The starting design is an 80-residue minibinder that lays two helices and an N-terminal loop against its target, an iron complex transport system substrate-binding protein from Sphingobacterium.

Target: MIQLKHYTAIANELQESEPEKFELLEEEINIIIHKLKFIHIENRPMVEIVDLSNPTADPTYIEEISEIAGAQNNPLVKEPENTEILIFINDNPAFLGTLPDLLNDQYNDYKAVKNNNIFIVQKPEFAKHKEDFLLDTEIFAEIIQSKYFVYGHEGKHWIKFDL

Starting design: DRRTRGLSPRKRRIFEAFDRWEGEVARPLFMGAYWKFKAAMKAAGGKEDKARVESRFEEKTARLSREFNAAEREFERAMA

Modelled complex:
């Protein structure tokens, strides 16, 4: 069982201060959890997340929202042969120009690269504000479990990078 | 906007101008280059053709990056 430390802290704070926002957060996160409930852990995708923001986000926060979003693993551990989805967090538009060389030089042996499952999260300050917990989780859910989630964030908050 | 809290009116205007330029000019230029690259890669017939497409994308985005970096540096000076 996973402990949702960040979610629980955020939810407890909202329950006291902004109960309408608490109810929305609880309802929407429970929908995500419920939809993924029947996906056995070994059938969830192996994910790697490369945080290129500056300063970087809290890695425990990223791990938690990726697990809620349906990743099999700790996405901050490198497993090139097993990584099915590769996500870069970078809101700088110039990153598109450097990504092909980066993939060829450092990620060429990745399963996700061979299968063209490469994604960029371009939302400014991703995973850095507790007020964005739901939105950040939805972004990951759309990428990681695309069969089950469509929130309309593609194009705005994230893009798929096809080679 | 959280990013403009505490800024003077002058610095707020500078931030908002840069943010608009980034979203309305810079990002569309990079995305346009990427779209053309993606289309050319799908049309490419072999390894050598794909390498040329990649090289053109790198050259185009290198020029866009120099322009973006110069604008960002000027913005950072104005915000100091």

The binder's first helix runs past target P93 and A94 and reaches the stretch from I159 to D162. Its second helix follows the target from N92 to D101, while its loop meets target E125, H129 and D132. All structures and outcomes here come from comparing computed models, and none is measured. Each mutant is built on the best design so far, called the parent.

## R2P + R27F

In the binder's loop, R2 rests on target H129 and forms a salt bridge with D132. On helix 1, R27 lies against target P93 and hydrogen-bonds to Q122 and the D91 backbone. Introduced together, R2P + R27F give a severely compromised predicted affinity.

The mutant has no reliable placement on the target. Losing both arginines' polar contacts is a plausible cause, though neither edit can be singled out.

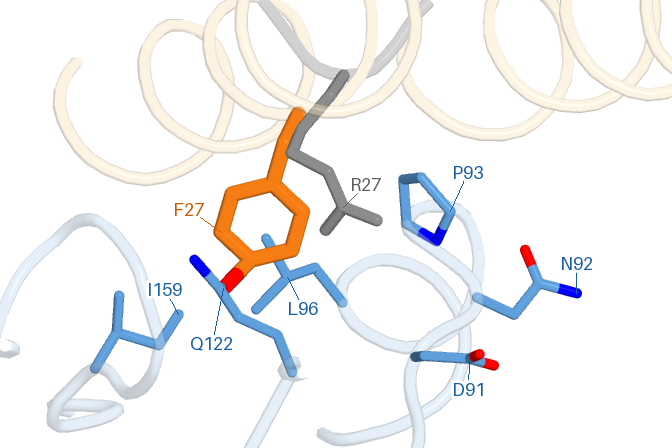
R27F near target D91, P93 and Q122, with the old side chain gray, the new one orange and target residues blue. The close-ups each come from a single predicted structure, whose polar contacts are dashed; the text counts only contacts that most of the models share.

## F68I

F68, on binder helix 2, sits against target N92 and P93. The modelled interaction of the F68I mutant loses a great deal of strength against the parent.

No dependable complex emerges. Isoleucine is still hydrophobic, so the site probably needs the reach or flat face of the ring, a good partner for proline.

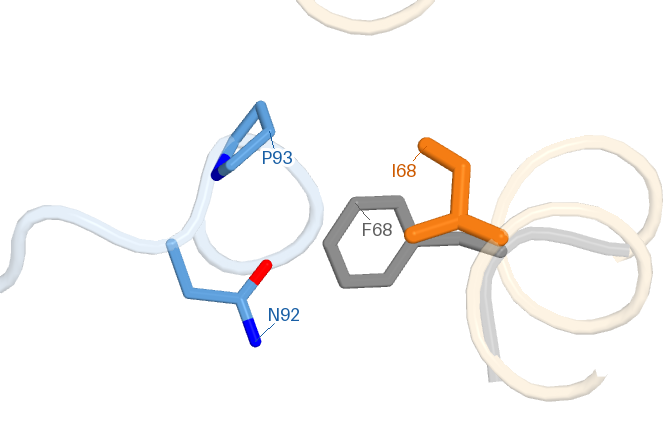
F68I beside target N92 and P93.

## W35L

W35, on binder helix 1, makes no lasting contact with the target. After W35L, predicted binding improves, and this mutant becomes the parent.

The leucine makes no lasting contact either, and binder M31 loses touch with target L96. The contacts do not explain the gain.

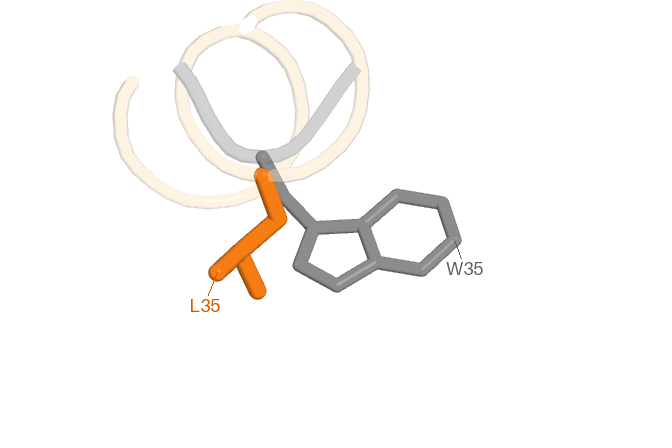
W35L, with no target residue near enough to draw.

## F30W

F30, on binder helix 1, nestles against target P93 and A94. For F30W, the computed verdict is a badly impaired binder.

Its position on the target becomes uncertain. Tryptophan keeps the aromatic character but may be too bulky for this spot.

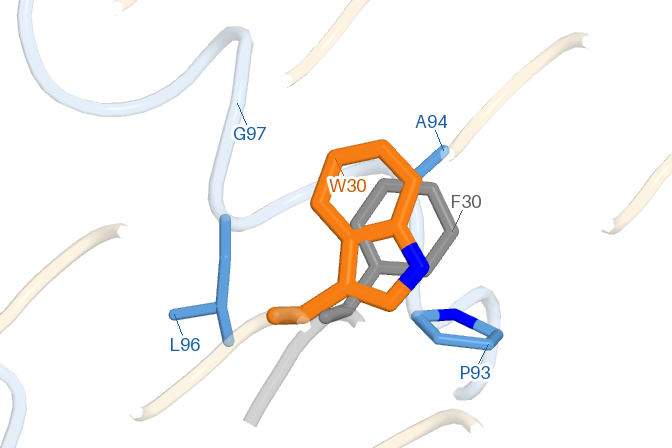
F30W among target P93, A94, L96 and G97.

## K38V + F68E

K38, on binder helix 1, forms a salt bridge with target D162, while binder F68 covers target P93. K38V + F68E is predicted to weaken binding sharply.

No trustworthy arrangement is found. Valine cannot make the salt bridge, and glutamate puts a charge where a ring met proline, so either edit could be responsible.

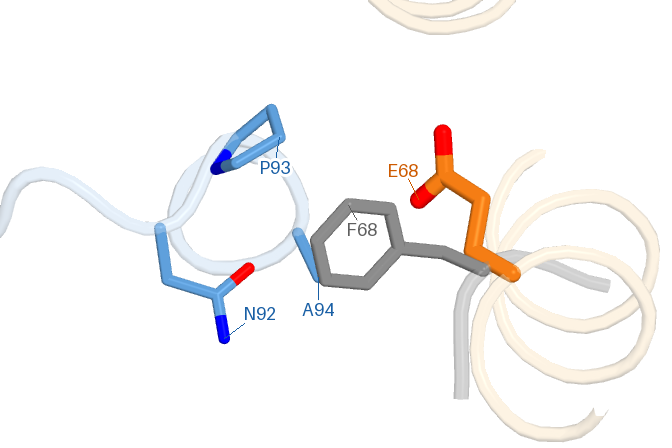
F68E laid onto the parent's pose, near target N92, P93 and A94.

## R27H + M31Q

Binder R27 hydrogen-bonds to target D91 and Q122, and one turn along, M31 touches target I159. Against the parent, R27H + M31Q is predicted to make a much poorer binder.

Histidine rests on target P93 and Q122 but makes neither hydrogen bond. Glutamine only grazes target L96, Q122 and G155. The missing bonds, the lost hydrophobic contact or both probably account for the drop.

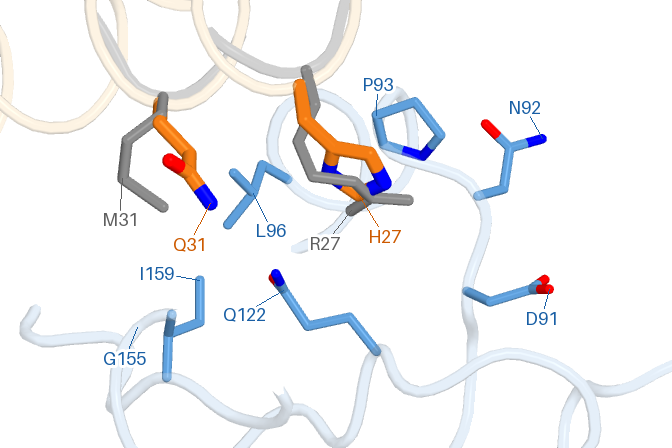
R27H + M31Q, with target residues including D91, P93, Q122 and I159.

## R2Y + F30W

Binder R2 pairs with target D132 and leans on H129, though it also sits near the like-charged K123. Binder F30 meets target P93 and A94. With R2Y + F30W, the expected affinity is heavily compromised.

The model cannot place this mutant with confidence. F30W did similar damage alone, so the result says little about tyrosine in the loop.

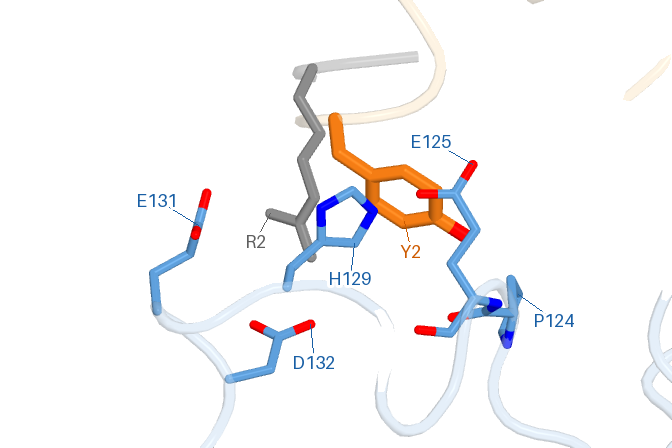
R2Y superimposed on the parent's pose, near target E125, H129 and D132.

## E22M

E22, on binder helix 1, touches target P93. The predicted interaction of the E22M mutant keeps about the strength of the parent, and the edit is not carried forward.

Methionine touches the same proline. Elsewhere, binder F68 picks up target N92, while binder Y34 loses target L96. The charge at position 22 seems to matter little.

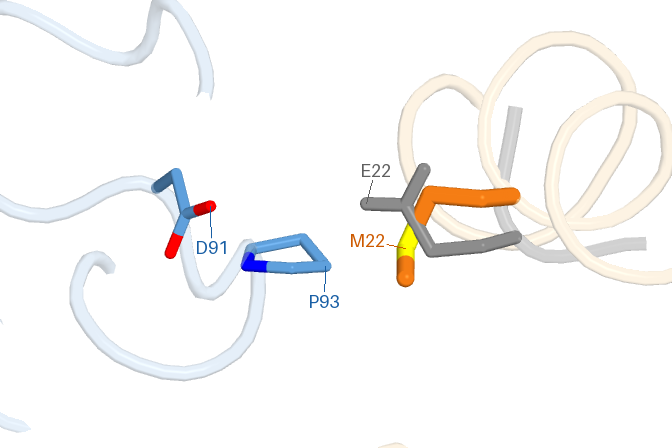
E22M beside target D91 and P93.

## F30V + F57V

Binder F30 covers target P93 and A94, and F57, on helix 2, lies across target L96, G97 and P100. After F30V + F57V, modelled binding is greatly reduced.

There is no convincing bound structure. Valine is probably too short to replace these rings, and it is less comfortable in a helix, but the two edits cannot be separated here.

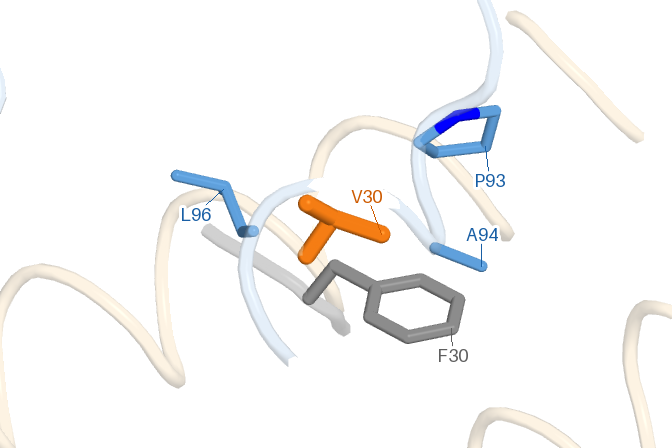
F30V overlaid on the parent's pose, near target P93, A94 and L96.

## E58R

E58, on binder helix 2, holds its negative charge close to target D101. For E58R, the computed verdict is an improved binder, which becomes the parent and retains W35L.

Arginine forms a salt bridge with target D101, so the likely reason is repulsion turned into attraction. Binder F37 also gains contact with target P100, while binder R3 leaves target E125 and binder Y34 loses a hydrogen bond to the target's K160 backbone.

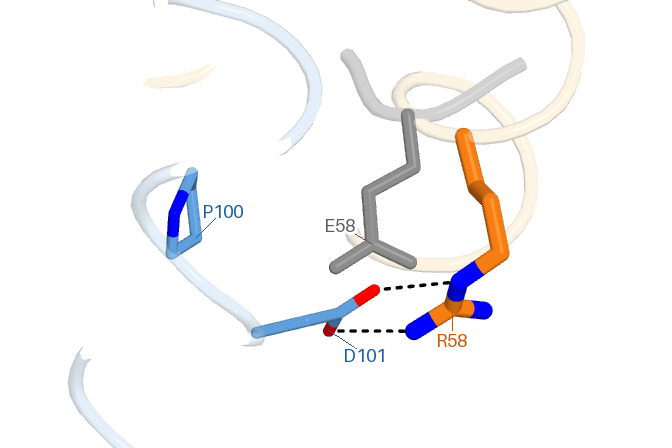
E58R beside target P100 and D101.

## R27M + F68R

Binder R27 and F68 both touch target P93, with R27 also bonding to target D91 and Q122. R27M + F68R is expected to weaken binding substantially.

Methionine keeps the proline contact without the hydrogen bonds, and the new arginine only brushes the proline. Other contacts shuffle, with binder F30 losing target A94 and binder E54 reaching target P100. A looser grip around target P93 is the likely problem.

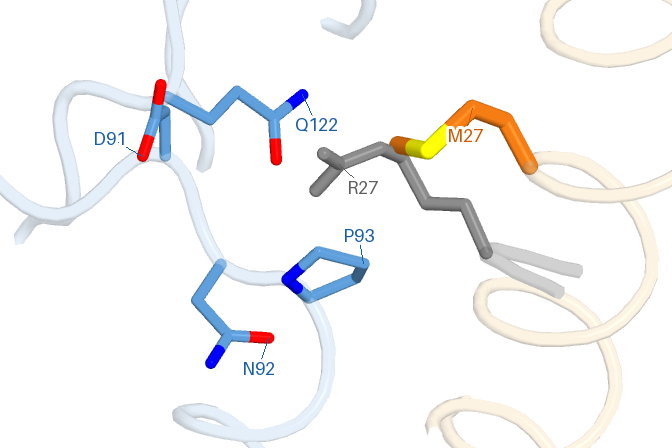
R27M near target D91, N92, P93 and Q122.

## F57D

In this parent, binder F57 lies over target G97 and P100. F57D is predicted to leave a far poorer binder.

The mutant settles into no reliable position. Glycine and proline offer a largely nonpolar surface, which probably cannot compensate a short, charged aspartate for leaving water.

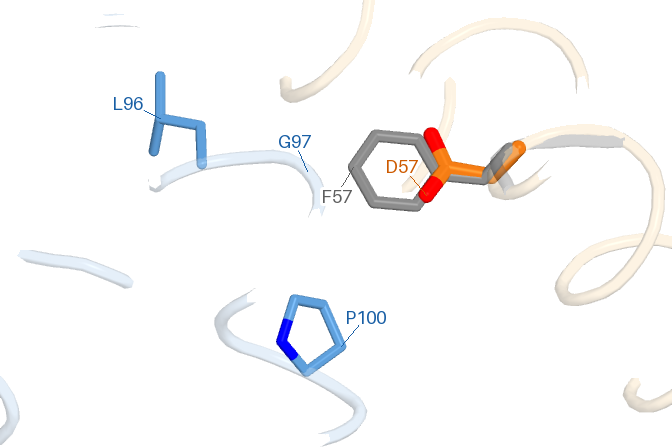
F57D laid onto the parent's pose, by target L96, G97 and P100.

## R27Y + F68S

Binder R27 links the target's D91 backbone and Q122, and shares target P93 with binder F68. Introducing R27Y + F68S gives a much lower predicted affinity.

Tyrosine retains the packing and the bond to target Q122, but not the bond to D91. Serine makes no lasting contact, and binder E22 and F37 lose target P93 and P100, respectively. Given the F68I result, losing that ring might be enough to explain the fall.

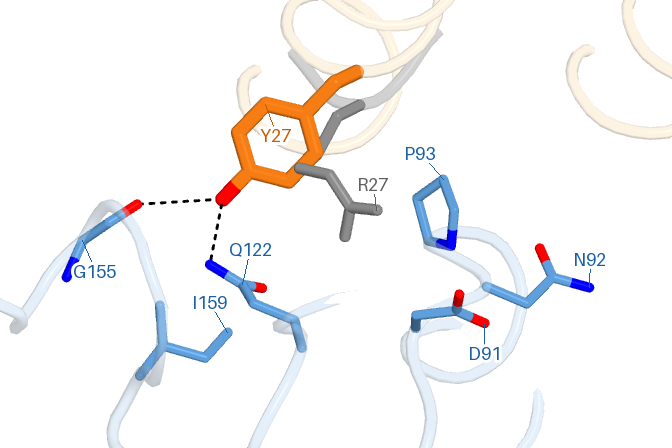
R27Y, with target residues including D91, P93 and Q122.

## E54L + F57Y

On binder helix 2, E54 has no consistent target contact, while F57 covers target G97 and P100. The modelled interaction of E54L + F57Y gains strength over the parent, and both edits are kept.

Leucine now rests on target P100, which binder F37 gives up. Tyrosine preserves the ring's contacts, reaches target L96 and hydrogen-bonds to its backbone. In the binder's loop, R2 gains a hydrogen bond to target H129 and R3 returns to target E125. Added packing and the backbone bond may both help, but their shares are unknown.

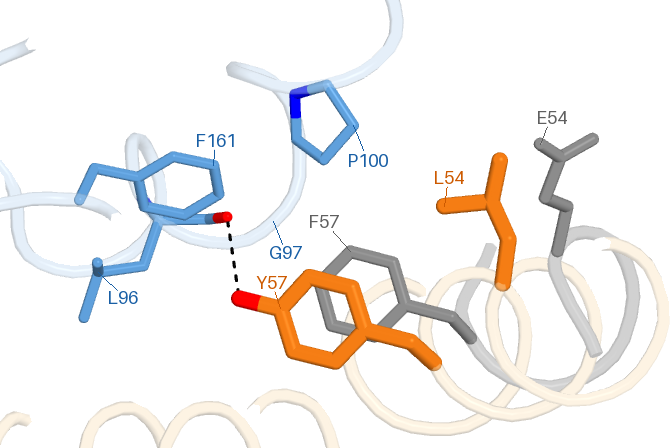
E54L + F57Y near target L96, G97, P100 and F161.

## F37L + Y57M

F37, on binder helix 1, only skims target F161, while binder Y57 engages target L96, G97 and P100. After F37L + Y57M, predicted binding is reduced, and the parent stays.

Leucine finds target L163, but methionine holds no steady contact and binder L54 slips off target P100. The new contact probably cannot make up for the lost ring and its hydrogen bond.

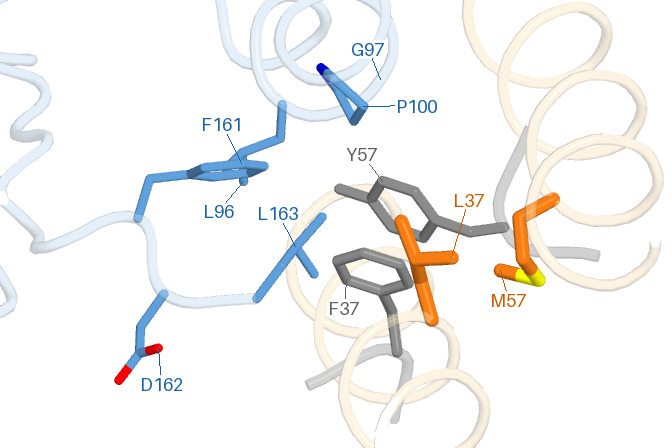
F37L + Y57M, with target residues including L96, P100, F161 and L163.

## What the target favors

The best design carries W35L + E54L + F57Y + E58R and is predicted to bind far better than the start, with a confidently modelled interface.

Final design: DRRTRGLSPRKRRIFEAFDRWEGEVARPLFMGAYLKFKAAMKAAGGKEDKARVLSRYREKTARLSREFNAAEREFERAMA

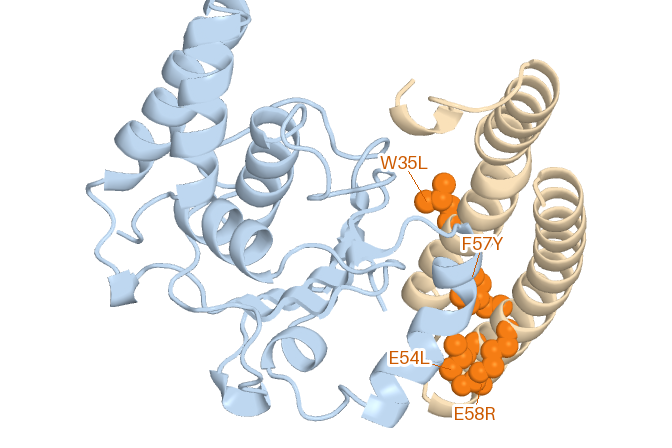
The final complex, with the target pale blue, the binder pale orange and side chains that differ from the start as orange spheres.

The predictions favor aromatic rings along the target's P93 to P100 stretch: phenylalanine at binder positions 30 and 68, and tyrosine at 57 together with leucine at 54. Around them, they favor positive side chains with polar partners. Binder R58 pairs with target D101, and binder R27 bonds to target Q122 and the D91 backbone. Binder R2 and K38 meet target D132 and D162, though they, like R27, were only changed alongside other residues. Binder Y34, never edited, bonds to the target backbone at K160 and D162.

Leucine is preferred to tryptophan at binder position 35 for reasons the contacts leave open, and position 22 accepts glutamate or methionine. The models argue against a negative charge facing target D101, a larger ring at binder position 30, and small or charged replacements for the rings at 57 and 68.